# Shaping a minibinder against an actinomycete DUF4288 protein

Target, a DUF4288 domain-containing protein from Actinomycetes: MNWYGVRCVFEWAASGGRSYEERITLWQASSADDAIARAEAEAETYATETGVAYLGLAQSYRLGGDGVPGAGAEVFSLLRDSTLEPDAYLDAYFDSRTERQQR

Starting minibinder, 67 residues: MRYRLYLARVRVRNLDTGEEFPATGLALVPEGADYLEALRRGLDEQYDAEVEILEVLDVRVRDVPAQ

This is the structural model for those sequences.
Amino acid sequence: MNWYGVRCVFEWAASGGRSYEERITLWQASSADDAIARAEAEAETYATETGVAYLGLAQSYRLGGDGVPGAGAEVFSLLRDSTLEPDAYLDAYFDSRTERQQR
Amino acid sequence: MRYRLYLARVRVRNLDTGEEFPATGLALVPEGADYLEALRRGLDEQYDAEVEILEVLDVRVRDVPAQ
Repeated sequence: MNWYGVRCVFEWAASGGRSYEERITLWQASSADDAIARAEAEAETYATETGVAYLGLAQSYRLGGDGVPGAGAEVFSLLRDSTLEPDAYLDAYFDSRTERQQR
Repeated sequence: MRYRLYLARVRVRNLDTGEEFPATGLALVPEGADYLEALRRGLDEQYDAEVEILEVLDVRVRDVPAQ
């Protein structure tokens, strides 16, 4: 079991324009795929409860530090904004190869 | 205890292959602690290789509550 952060992206289609939320949740999981599966389930719940759209993109990161407090600590939220269209936003900020990347 | 989450885009060198490339990593460390070593360790595991951070291209920092 290792600690992972999973970065999920949501679109807020407010009347005044378009905003994106990047939400990082922390999971102790057996693999990156396991962490992503858990984070995406939480993302769908979050999207339903808040009325935003989960874009279906998740990237996982292995945590190498010993800074996670106690076993089972999870769920943090980071808010970011951007005026880019979804595809442009992803190209600018989500070029990670989590799902199928190769050199 | 206060923790800080660092989401960083860095240029790295994979010391096993000699390749250099941009990478994104995540570090969660206590306030005041050095985040770069934690970040590097995560990247080692993420790429299953020994990596060296050559340059920090961007970093975003957030305070997070302990659970």

The site centres on a target sheet that displays Gly5, Arg7, Ile24 and Tyr61. Nearby are a glycine-rich loop, from Leu63 to Gly70, and a polar stretch around Asp95. The binder approaches with its own strands and a helix. All structures and outcomes here come from a prediction model, not from measurement, and real binding may differ.

## The binder's third strand and tail

The variant with R62Y and P65T scores level with the starting design. Binder Arg62 only grazes target Leu78, whereas tyrosine rests against target Ile24 and Phe76. Thr65 makes marginal contacts, and binder Arg9 loses its salt bridge to target Asp95. Gains and losses may cancel, and the start remains the current lead.

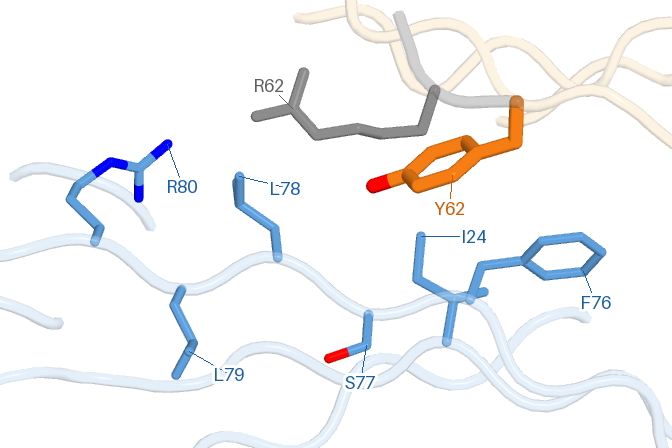
R62Y near target Ile24, Phe76 and Leu78, with the old side chain gray, the new one orange and target residues blue. Only one of the repeated predictions is pictured each time, with dashes for its possible hydrogen bonds; the description keeps to bonds found in a majority of the models.

R62Q alone also leaves the calculated standing about unchanged. Glutamine hydrogen-bonds to the backbone of target Ser77, and binder Leu28 trades target Val68 for Pro69. Position 62 seems tolerant, and the substitution is not kept.

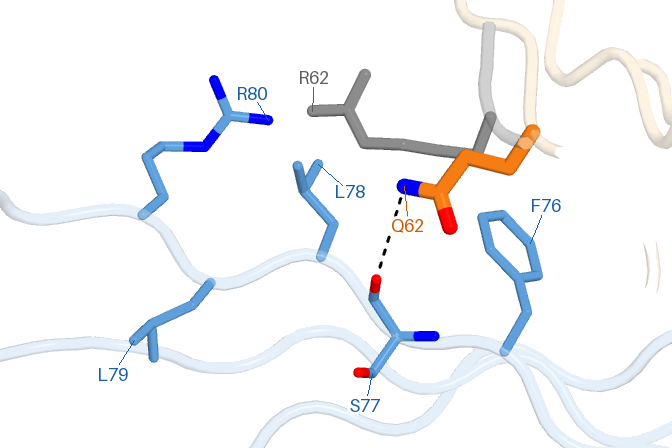
R62Q beside target Phe76, Ser77 and Leu78.

## The central strand and its neighbours

L26N scores far below the current lead. Binder Leu26 lies against target Gly5, Ile24, Tyr61 and Leu63, while the asparagine variant cannot be placed reliably. Glycine leaves a hollow for a nonpolar side chain, and a short amide would probably fill it poorly while burying unpaired polar atoms.

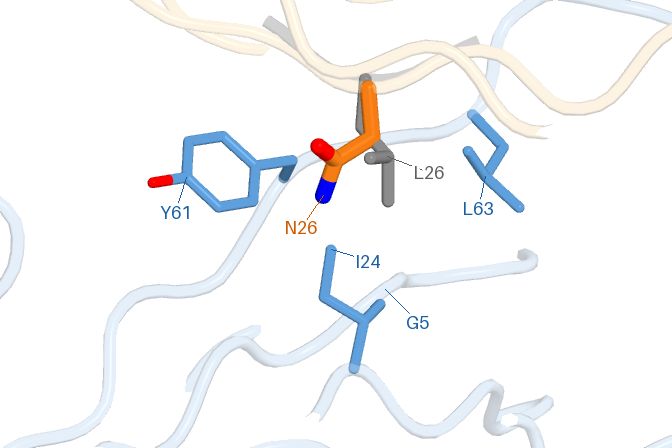
L26N, laid onto the earlier pose, among target Gly5, Ile24, Tyr61 and Leu63.

Together, T24H, L26M and R62Q are predicted to bind better, and this variant becomes the current lead. His24 keeps threonine's contact with target Tyr61 and adds hydrogen bonds to target Asp95, although binder Arg9 loses that partner. Flexible Met26 retains leucine's nonpolar neighbours, and its backbone now bonds to that of target Gly64. Gln62 only skims target Phe76. Since R62Q was neutral alone, the gain probably involves position 24, position 26 or both.

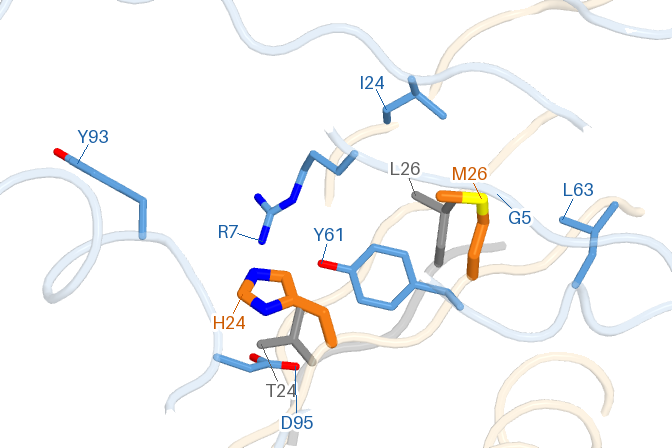
L26M and T24H with target Gly5, Ile24, Tyr61 and Asp95.

The calculation strongly disfavors L7I, L28M and E45L in combination. Binder position 7 leaves target Arg7 and Tyr61 for Ile24. Leu28 nestles against target Leu63, Gly67, Val68 and Pro69 and shares a backbone hydrogen bond with Gly64; methionine keeps only Pro69 and picks up target Leu26. Leu45 still meets target Arg62 but cannot complement its charge. The weakened hold on the loop is one plausible cause.

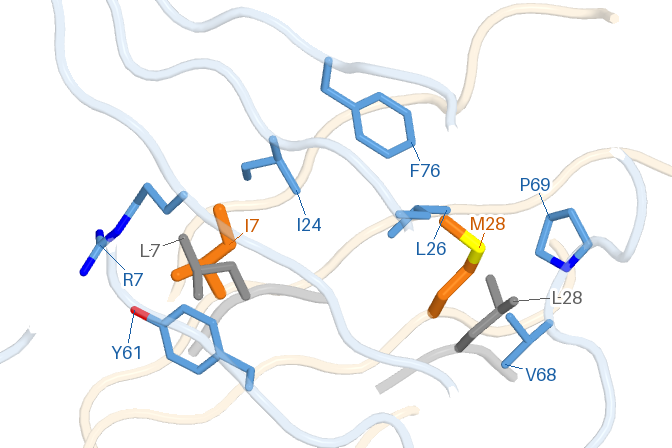
L28M and L7I with target Arg7, Ile24, Tyr61, Val68 and Pro69.

A variant carrying L7I, M26L and V64I is predicted to bind much worse. Ile7 again swaps target Arg7 and Tyr61 for Ile24, which binder Leu26 no longer reaches, and Ile64 loses valine's contact with target Phe76. Leu26 keeps the backbone bond to target Gly64, so that bond does not require methionine. Isoleucine branches close to the backbone and may fit position 7 poorly, but it is never tested alone.

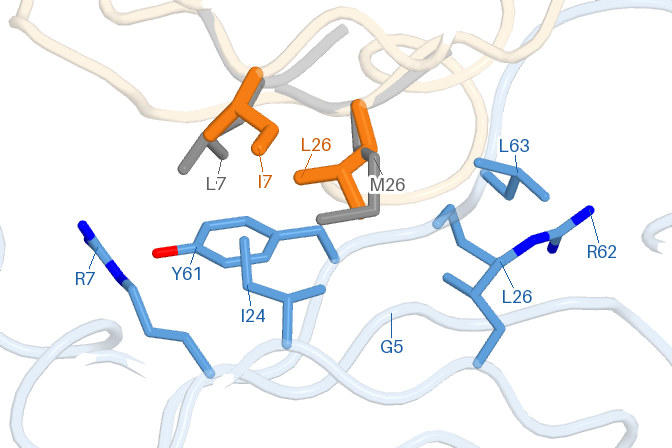
M26L and L7I with target Gly5, Arg7, Ile24 and Tyr61.

F21L, A27V and L28F score far below the current lead, with no dependable binding arrangement. In the lead, binder Phe21 brushes target Glu99, Ala27 sits against target Gly64, and Leu28 fits the adjoining loop. Extra bulk at 27 and 28 could crowd the close backbone approach there.

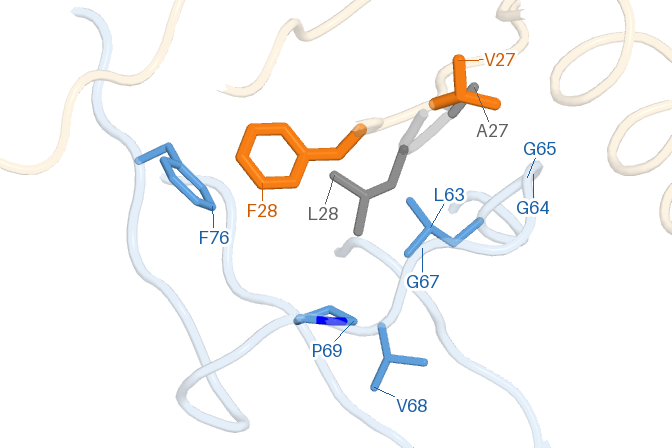
L28F and A27V, laid onto the earlier pose, beside target Leu63, Gly64, Val68 and Pro69.

With F21L, Q62E and Q67Y, predicted binding is much worse. Leu21 has no stable partner, Glu62 moves from target Phe76 to Leu78, and Tyr67 loses the backbone hydrogen bond with target Val68. Binder His24 also loses its bonds to target Asp95. Polar anchors at both ends of the site disappear, which may explain the drop.

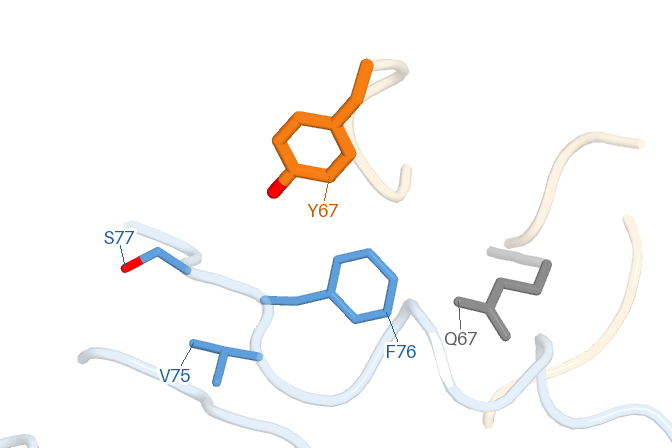
Q67Y, with the old binder laid onto the new pose, near target Val75, Phe76 and Ser77.

## The sheet face and its rim

L7F scores above the current lead and replaces it. Where leucine touches target Arg7 and Tyr61, phenylalanine also reaches Ile24 and Phe76. Binder Met26 shifts from target Leu63 to Phe76, and binder Tyr47 gains a hydrogen bond to target Glu99. This single substitution earns the credit, probably because a broad ring covers the nonpolar surface more fully and can lie against arginine's flat end.

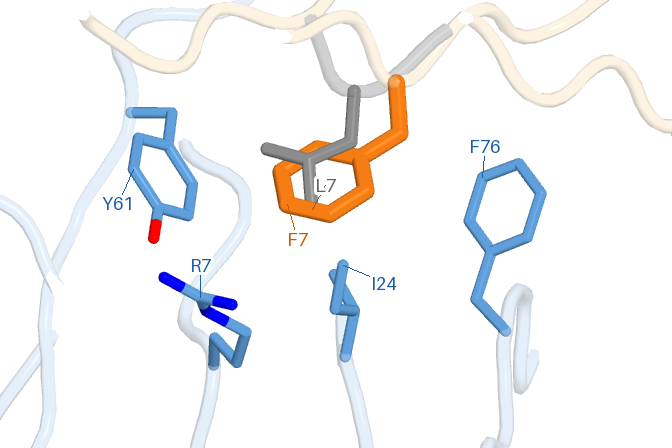
L7F among target Arg7, Ile24, Tyr61 and Phe76.

V29T makes no real difference to the prediction and is not kept. Valine and threonine are similar in shape, and each just grazes target Gly65, so the hydroxyl apparently has little to gain or disturb.

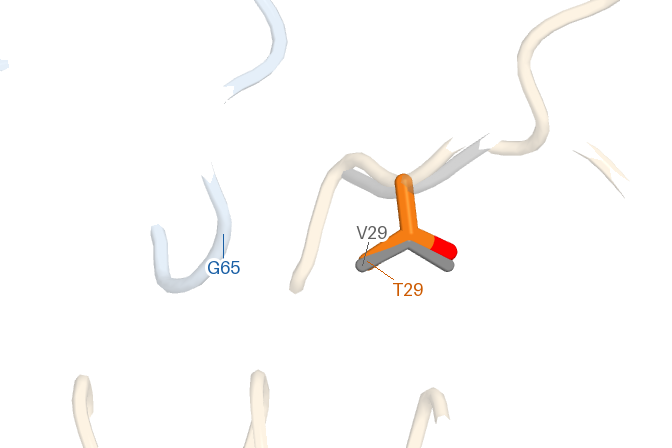
V29T next to target Gly65.

H24N with Q62V is heavily disfavored by the calculation. Asn24 stays on target Tyr61 but bonds to Glu99 instead of Asp95. Val62 cannot reproduce the hydrogen bond that glutamine now makes to the backbone of target Val75. The binder shifts, and its Phe7 and Met26 both lose target Phe76, suggesting that peripheral changes can loosen central packing.

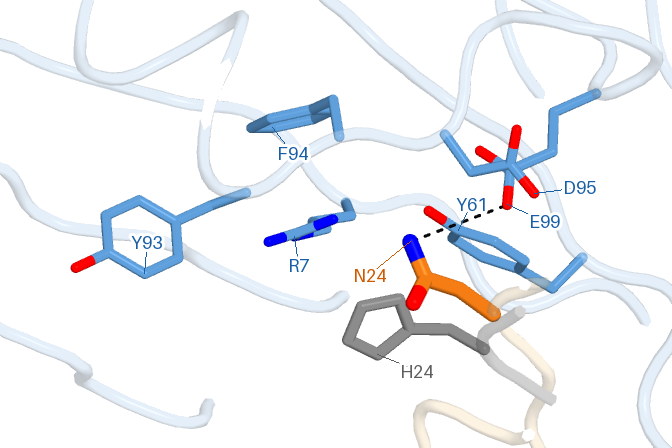
H24N near target Tyr61, Asp95 and Glu99.

D16E and Y47D are favored by the calculation, and both carry forward. Binder position 16 has no lasting target contact either way. Asp47 touches target Thr98, giving up tyrosine's contacts with Arg97 and Glu99. Binder Arg9 regains its salt bridge to target Asp95, and binder Phe21 and Pro22 settle against target Thr98 and Asp95 respectively, while binder His24 loosens its contact with Asp95. The smaller residue at 47 may let this stretch reseat, though neither substitution is isolated.

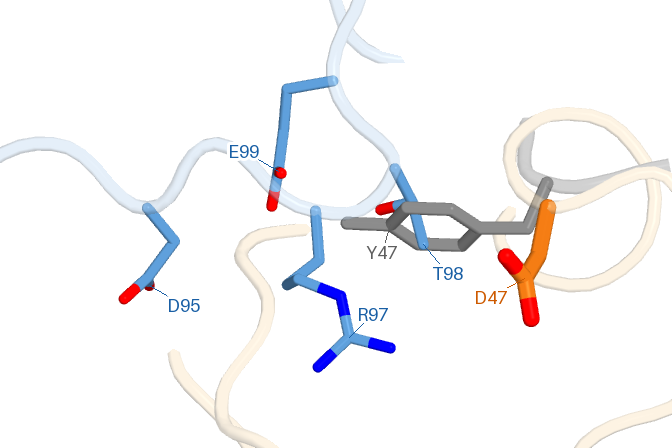
Y47D beside target Asp95, Arg97, Thr98 and Glu99.

## Along the second strand

The combination of E19K, L28H and E45K is predicted to bind far worse, and its placement is uncertain. In the current lead, binder Glu19 forms a salt bridge with target Arg97, and binder Glu45 lies against target Arg62. Lysines would put positive charge beside both arginines, while histidine brings a polar ring into Leu28's largely nonpolar seat. Any of these could contribute.

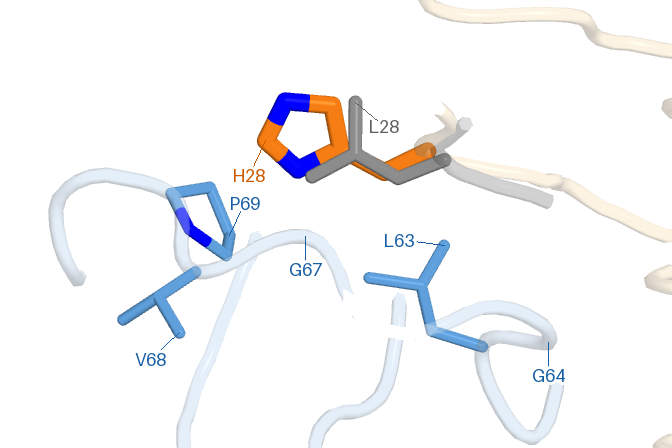
L28H, laid onto the earlier pose, with target Leu63, Gly67, Val68 and Pro69.

A23F, G25F and Q67L score far below the current lead, and the model finds no convincing complex. Binder Ala23 lightly touches the target's Asp95 stretch, and Gly25 skims target Tyr61. Large rings at these positions may obstruct docking or disturb the binder's fold. Gln67 bonds to target Val68 through its backbone, so leucine's role is unclear.

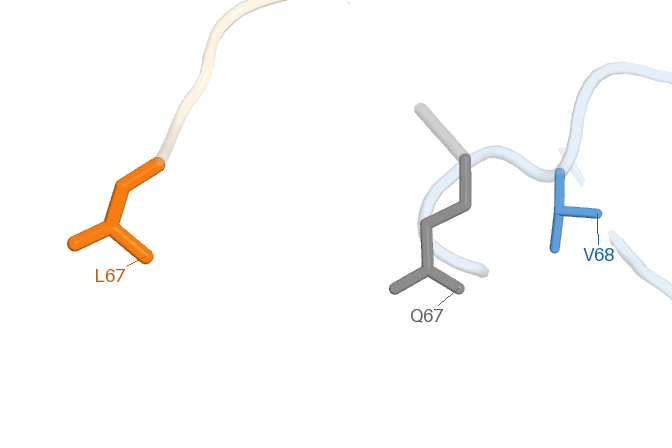
Q67L, laid onto the earlier pose, beside target Val68.

H24D with M26F is strongly disfavored in the calculation. Asp24 gains a salt bridge to target Arg7, but loses histidine's bond to target Asp95 and sits near the like charge of target Glu99. Phe26 keeps most of methionine's contacts, exchanging target Phe76 for Leu63. Charge repulsion or the rigid ring may outweigh the new salt bridge.

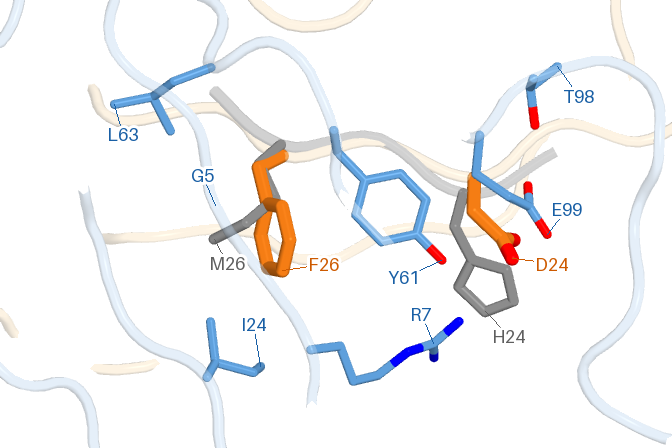
M26F and H24D with target Gly5, Arg7, Ile24, Tyr61 and Glu99.

Restoring the starting residues through F7L, H24T and M26L gives much worse predicted binding. Binder positions 7 and 26 both lose target Phe76, and Leu26 lacks the backbone bond to target Gly64. Thr24 preserves histidine's contacts, so the loss more likely reflects poorer central packing, in keeping with L7F.

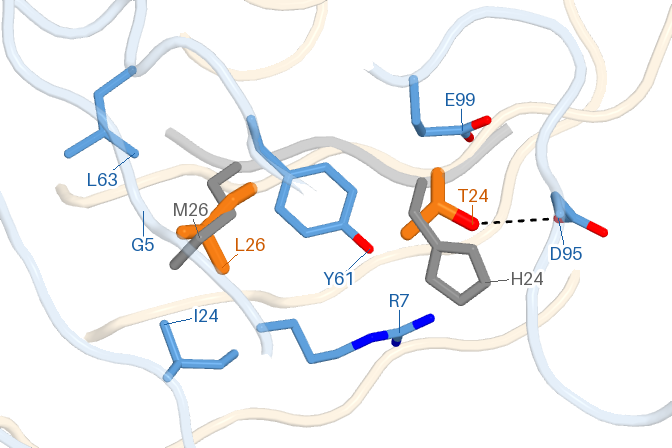
M26L and H24T with target Gly5, Ile24, Tyr61 and Asp95.

## The assembled interface

The best design carries L7F, D16E, T24H, L26M, Y47D and R62Q. It scores far above the start, and its interface is predicted with confidence.

Final sequence: MRYRLYFARVRVRNLETGEEFPAHGMALVPEGADYLEALRRGLDEQDDAEVEILEVLDVRVQDVPAQ

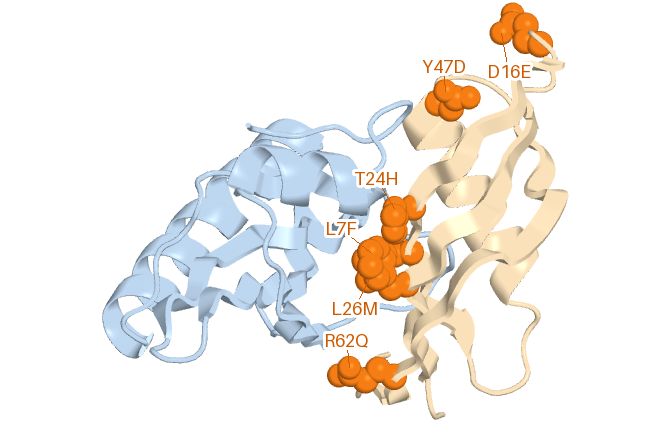
The whole final complex, with the target pale blue, the binder pale orange and side chains that differ from the start as orange spheres.

## What this target wants

The predictions favor a nonpolar centre: binder Phe7 across target Arg7, Ile24, Tyr61 and Phe76, with a flexible hydrophobic residue, preferably methionine, at binder position 26 over target Gly5. Binder Leu28 suits the glycine-rich loop, where backbone hydrogen bonds hold target Gly64 and Val68.

At the rim, the favored design pairs binder His24 and Arg9 with target Asp95, and binder Glu19 with target Arg97. Binder Glu45 lies beside target Arg62, and compact Asp47 beside target Thr98. Binder position 29 accepts threonine, and 62 shows some tolerance.

The clearest thing to avoid is a small polar residue such as asparagine at binder position 26. The calculations also discourage bulk at 23, 25 and 27, replacement of Leu28, isoleucine at 7, aspartate or asparagine at 24, and lysines facing target arginines, although these were tested only in combination.